# Nanobody mutations at the surface of a HicB-like antitoxin

The target was a bacterial protein containing a HicB-like antitoxin domain. Its binding site spanned several β-strands, an adjoining helix and nearby loops.

Target sequence: MPERTRAKVLVNLIYDKDYKGYVAEVPQLPGCMSQGKTAEAALKNARKAIRVYLREAGGRRLREVPEVITSQIEVRL

Starting nanobody (VHH): EVQLQASGGGFVQPGGSLRLSCAASGSTISTYNIGWFRQAPGKEREFVSAIAWGLGGKSYYADSVKGRFTISRDNSKNTVYLQMNSLRAEDTATYYCAPSGYNDSDDTYRYWGQGTQVTVSS

In silico complex, binder last:
Amino acid sequence: MPERTRAKVLVNLIYDKDYKGYVAEVPQLPGCMSQGKTAEAALKNARKAIRVYLREAGGRRLREVPEVITSQIEVRL
Amino acid sequence: EVQLQASGGGFVQPGGSLRLSCAASGSTISTYNIGWFRQAPGKEREFVSAIAWGLGGKSYYADSVKGRFTISRDNSKNTVYLQMNSLRAEDTATYYCAPSGYNDSDDTYRYWGQGTQVTVSS
């Protein structure tokens, strides 16, 4: 395996009150999702899901994307 | 371990419709997300649609099928459906369903199972 194969992948962690845990979704890879009872577990499972997705989904490659920064801000209304 | 069986394929004319089923057995799918993928001869397998178990059952679609395909879930039957409308020749492929999420197992295998053939021809 090439040692240089590292990629940054965006993962959204969304707390699900019914599951009482986190759902991970990967916007760059449609349909690539995972879950875990902690954020750490969800991310661990997301790494597994991403590797399998890229291997099994016909050689799909991560597209180069700009660096993304997501922020929350408070606005008085 | 969840086992998934895709069915409902067939021959259809362009503009026609088919409904695919993905029935789960062997364990509950309550912690799995389910996706549909397809592969035509000589082409890479590509994502078609997925439905999350959580997040209120959020649905996802490839751009090529948006507005024509609808994914849904029937919890009482442990089954996911793909309603395919306005079918085109380009939709001809073997369609597979698979889990898209993982539990804490180190097993990275997806159960592609036997696919179901969809052939759209004039």

All structures and binding outcomes were computed, and none was checked by experiment. Residues are numbered sequentially along each chain, without an antibody numbering scheme. Each mutant was made from, and compared with, the working design, the best nanobody up to that point.

## The strands and the helix

W53R/N103D raised predicted affinity. In CDR2, Trp53 had only grazed target Gln35, whereas Arg53 lay against target Tyr19, Val23 and Gln35, plausibly helped by its long, flexible side chain. In CDR3, residue 103 moved from the edge of target Asn45 onto Gln35. Both mutations were carried forward, and their contributions could not be separated.

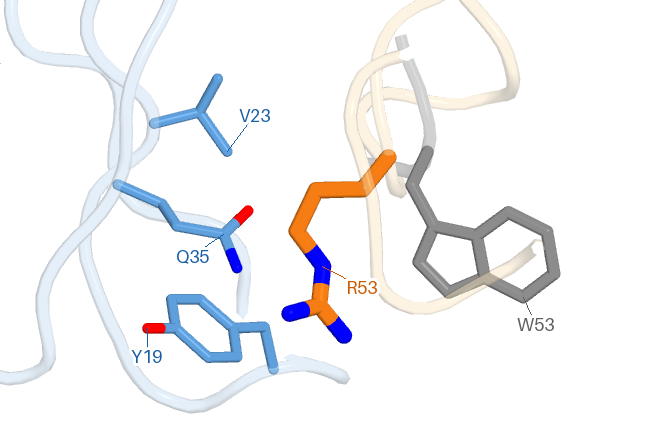
W53R near target Tyr19, Val23 and Gln35, with the old side chain gray, the new one orange and target residues blue. Throughout, dashed lines are the polar contacts of just the one model drawn; the text follows the consensus of the predictions, so the two can differ.

With R110L, predicted affinity improved over the working design. Arg110 in CDR3 had no stable partner, but leucine packed against Val52 and Tyr53 of the target helix, and binder Tyr109 gained contacts with target Ala49 and Val52. This nonpolar patch probably suited a hydrocarbon side chain better than a charged one. Leu110 was kept.

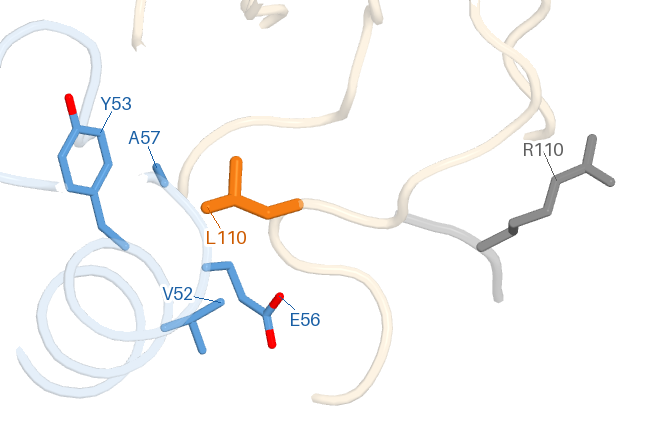
R110L near target Val52, Tyr53, Glu56 and Ala57, with the old binder laid onto the new pose.

## Around target Gly31 and Met33

For modelled binding, A50L/G101Q was harmful. Leu50 pressed on target Gly31 and Met33, which alanine had only brushed, while Gln101 stayed in marginal contact. Binder Tyr102 and Tyr109 lost some packing on the target helix, suggesting that the added bulk displaced CDR3. Neither mutation was kept.

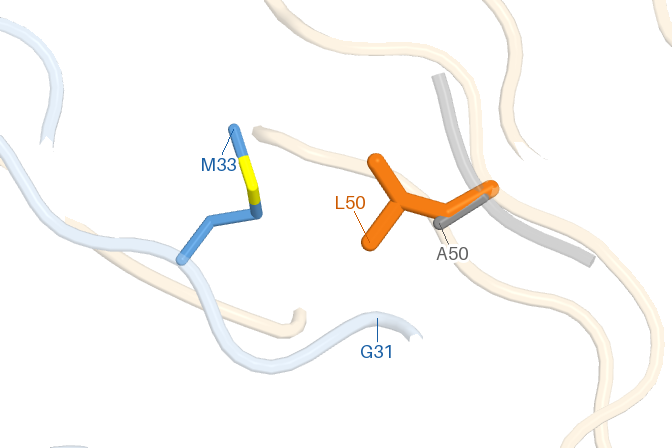
A50L beside target Gly31 and Met33.

The T31S/G54T/S100V mutant was predicted to engage the target more strongly and became the working design. Thr54 packed against target Tyr19 and Val23, where glycine had offered no side chain. Ser31 had no lasting contact, and Val100 gave up the serine's hydrogen bond to the target Gly31 backbone. The new packing was a plausible source of the gain, although no mutant isolated it.

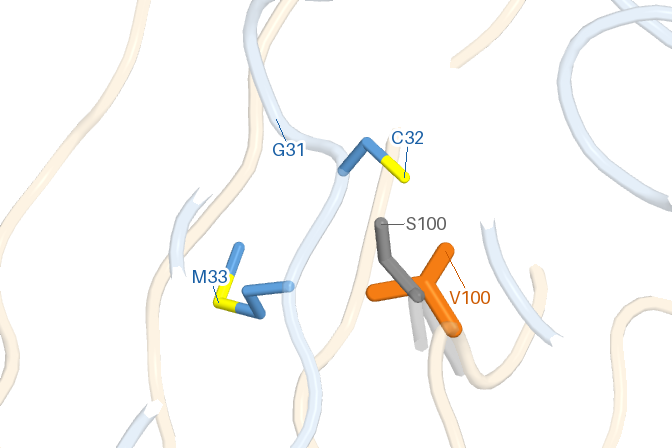
S100V beside target Gly31, Cys32 and Met33.

Against the working design, A50W was far weaker in the model. Tryptophan made more contact with target Gly31 and Met33 than alanine had, but framework Trp112 lost its hydrogen bond to target Glu56. As with leucine, a large side chain here seemed to disturb contacts elsewhere.

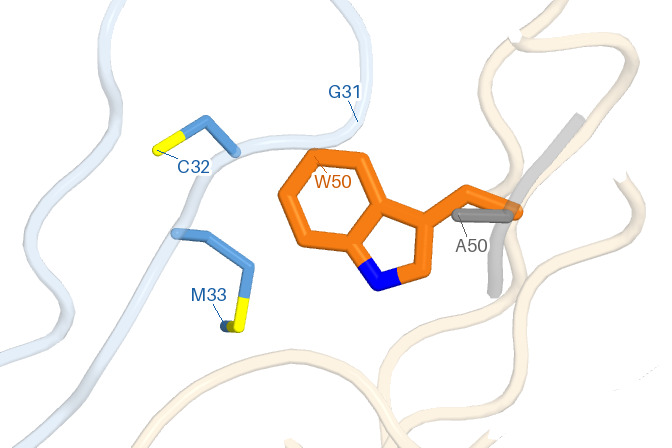
A50W beside target Gly31, Cys32 and Met33.

## The helix face and the Tyr19 patch

Y102F was expected to come out level with the working design. Like tyrosine, phenylalanine lay on target Asn45, Lys48, Ala49 and Val52, while its backbone hydrogen-bonded to target Ser34 and Gln35. The hydroxyl therefore appeared dispensable, but Tyr102 stayed in place.

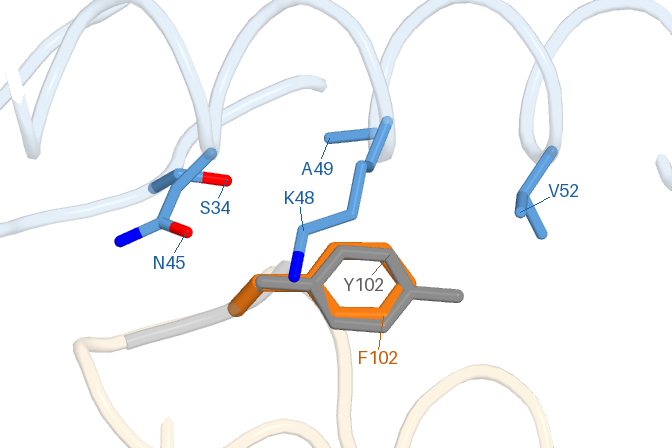
Y102F among target Ser34, Asn45, Lys48, Ala49 and Val52.

T54K lowered predicted affinity. Lysine still reached target Tyr19 and Val23, but binder Asn33 lost its hydrogen bond to target Gln35. A charged side chain may have fitted this largely nonpolar patch poorly.

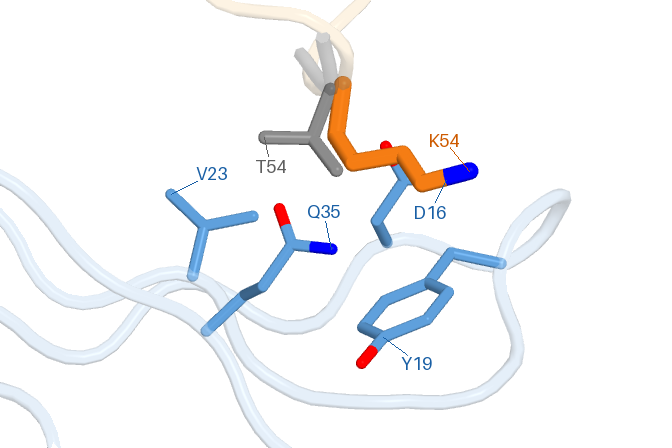
T54K near target Asp16, Tyr19, Val23 and Gln35.

With T54L/D107G, predicted affinity was about the same. Leu54 kept the threonine's contacts with target Tyr19 and Val23 and added Gln35, while residue 107 had no regular partner before or after. The patch apparently tolerated a larger uncharged residue. The pair was not adopted.

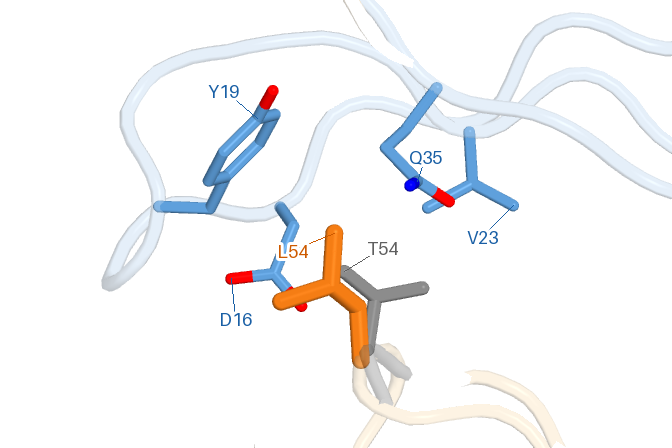
T54L near target Asp16, Tyr19, Val23 and Gln35.

## CDR3 and its flanking contacts

For modelled binding, L55H/G101L/Y102H was very harmful. Leu55 had packed on target Ile14 and Val23, and Gly101 and Tyr102 had sat between the target's strand and helix. The mutant could not be placed reliably on the target, so its contacts offered no explanation.

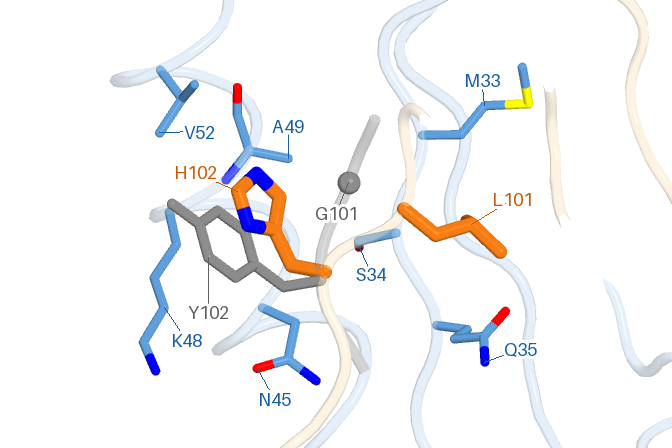
Y102H and G101L with target Met33 to Gln35, Asn45, Lys48, Ala49 and Val52.

The A50G/D103Q/L110R mutant was predicted to engage the target far less strongly. Gly50 and Gln103 had no persistent contacts, and binder Trp112 lost its hydrogen bond to target Glu56. Arg110 left target Val52 and came close to target Arg55, where like charges probably repelled. This agreed with the earlier preference for leucine, although all three mutations may have contributed.

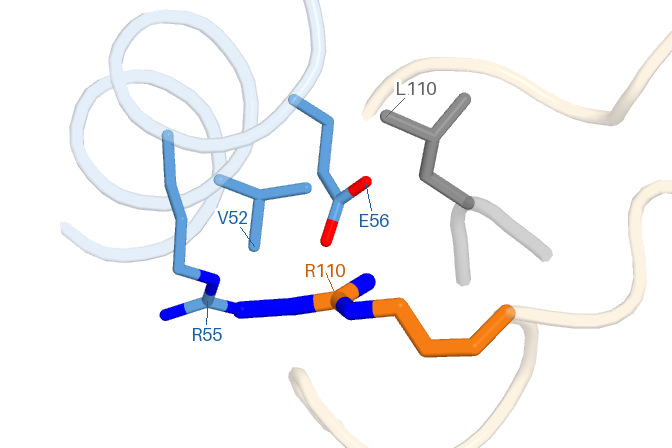
L110R near target Val52, Arg55 and Glu56, with the old binder laid onto the new pose.

Against the working design, K58G/G101L/Y102W was computed to be far weaker. It removed the lysine that formed a salt bridge with target Glu25 and enlarged two adjacent CDR3 residues. No dependable binding geometry emerged, leaving the cause unresolved.

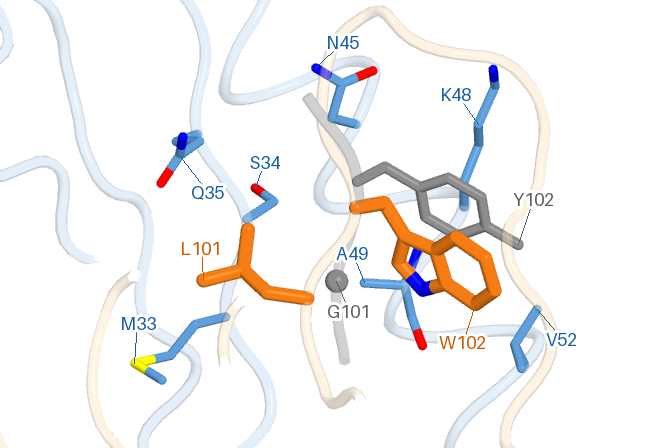
Y102W and G101L with target Met33 to Gln35, Asn45, Lys48, Ala49 and Val52.

G101A/Y102E was expected to fall far behind the working design. Ala101 gained packing on target Ser34, but Glu102 lost the tyrosine's helix packing and both backbone hydrogen bonds. Binder Asp104 also lost its hydrogen bond to target Asn45. A carboxylate was probably a poor substitute for a ring over target Ala49 and Val52.

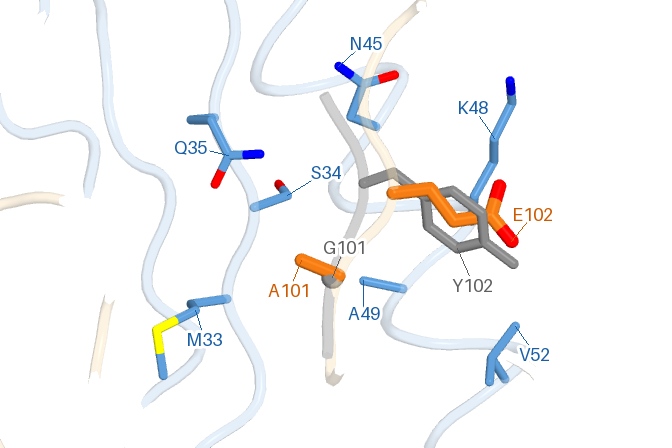
Y102E and G101A with target Met33 to Gln35, Asn45, Lys48, Ala49 and Val52.

L55I/Y102W/D106I reduced predicted affinity. Ile55 reproduced the leucine's contacts, and Trp102 kept the backbone hydrogen bonds but no longer packed on target Ala49. Ile106 lost the aspartate's salt bridge to target Lys48. The larger ring may have fitted less well, though it was not tested alone.

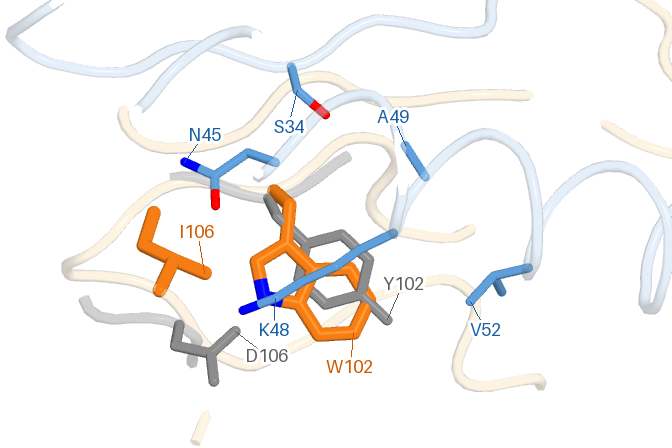
Y102W and D106I with target Ser34, Asn45, Lys48, Ala49 and Val52.

## CDR2 on the strands

With T54K/K58A, predicted affinity dropped sharply. Lys54 kept the packing on target Tyr19 and Val23 and also touched Asp16, while Ala58 lost the salt bridge to target Glu25. Because T54K alone had cost less, the loss of Lys58 probably added to the decline. New CDR3 hydrogen bonds and a salt bridge did not compensate.

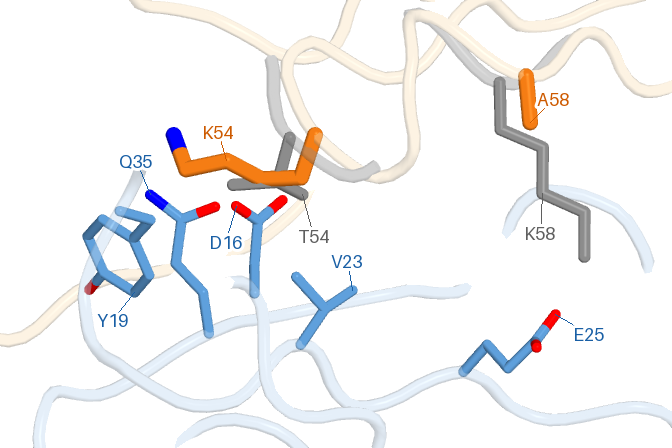
T54K and K58A near target Asp16, Tyr19, Val23, Glu25 and Gln35.

For modelled binding, R53T/L55H/L110K was strongly detrimental. Thr53 no longer reached target Tyr19, His55 lost the backbone hydrogen bond to target Asp16, and Lys110 lost the leucine's hold on the target helix. Both ends of the interface seemed to have loosened.

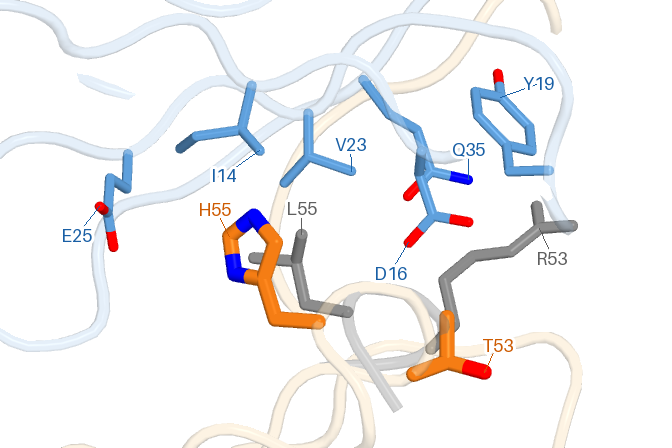
L55H and R53T near target Ile14, Asp16, Tyr19, Val23, Glu25 and Gln35.

## Polar contacts at Gln35, Lys48 and Glu25

The N33R/Y102L mutant was predicted to bind much less strongly. In CDR1, Arg33 still touched target Met33 but lacked the asparagine's hydrogen bond to Gln35. Leu102 retained only the contact with target Lys48 and lost both backbone hydrogen bonds, suggesting that hydrophobicity alone could not replace the ring.

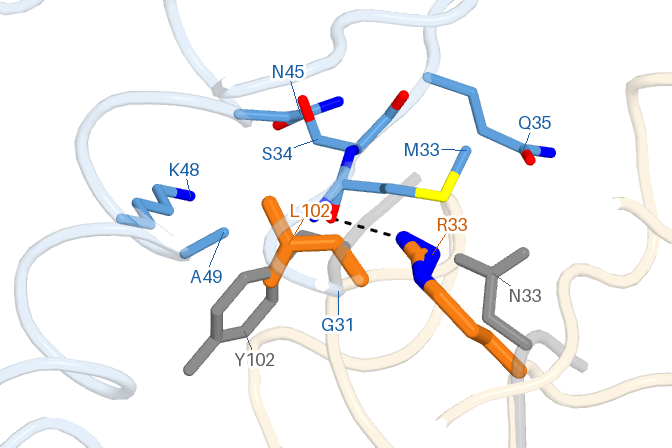
Y102L and N33R with target Gly31, Met33 to Gln35, Asn45, Lys48 and Ala49.

Against the working design, D106L was roughly equivalent in predicted affinity and was not adopted. The salt bridge to target Lys48 disappeared, while binder Asp103 gained a hydrogen bond to target Gln35. The bridge either contributed little or was offset, so its loss was unlikely to explain the decline in the mutant carrying D106I.

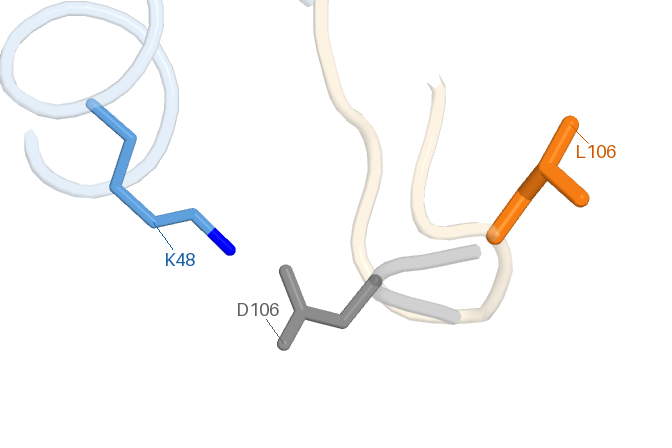
D106L beside target Lys48.

T54N/K58H/G101S was expected to finish far behind the working design. Asn54 kept the packing on target Tyr19 and Val23, but His58 lost the salt bridge to target Glu25. Ser101 gained a hydrogen bond to the target Met33 backbone, while binder Tyr102 and Asp104 each lost one. The change at either 58 or 101 could have driven the decline.

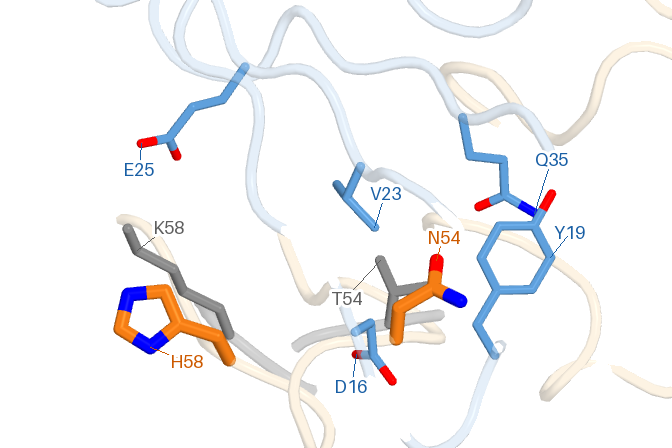
T54N and K58H near target Asp16, Tyr19, Val23, Glu25 and Gln35.

## The assembled interface

The best design carried T31S/W53R/G54T/S100V/N103D/R110L. It was predicted to bind far better than the starting nanobody, with moderate confidence in the modelled interface.

Final sequence: EVQLQASGGGFVQPGGSLRLSCAASGSTISSYNIGWFRQAPGKEREFVSAIARTLGGKSYYADSVKGRFTISRDNSKNTVYLQMNSLRAEDTATYYCAPVGYDDSDDTYLYWGQGTQVTVSS

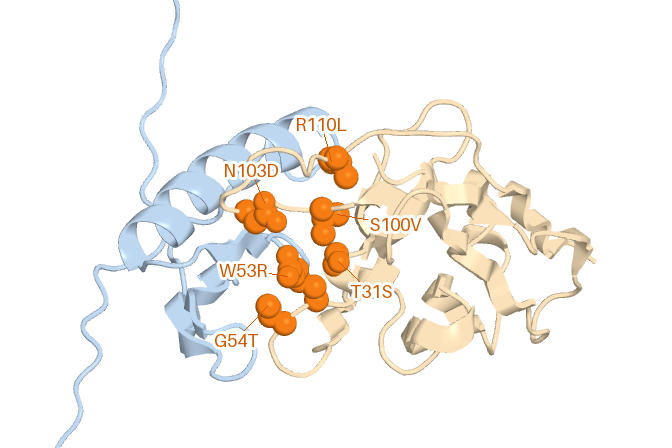
The final complex, with the target pale blue, the binder pale orange and side chains that differ from the start as orange spheres.

On the target helix, the predictions favored tyrosine or phenylalanine at binder position 102, with its backbone bonded to target Ser34 and Gln35, and leucine rather than a positive residue at 110, over target Val52. On the strand side, they favored Arg53 and an uncharged threonine or leucine at 54 against target Tyr19, an aliphatic residue at 55 on target Ile14 and Val23, and Lys58 paired with target Glu25. The best model also held hydrogen bonds from binder Asn33 to target Gln35 and from binder Trp112 to target Glu56, whereas the salt bridge from binder Asp106 was expendable.

The predictions argued against bulk at binder position 50 and lysine at 54. Every mutant that replaced Gly101 or Lys58 also fared worse, although those changes were never tested alone.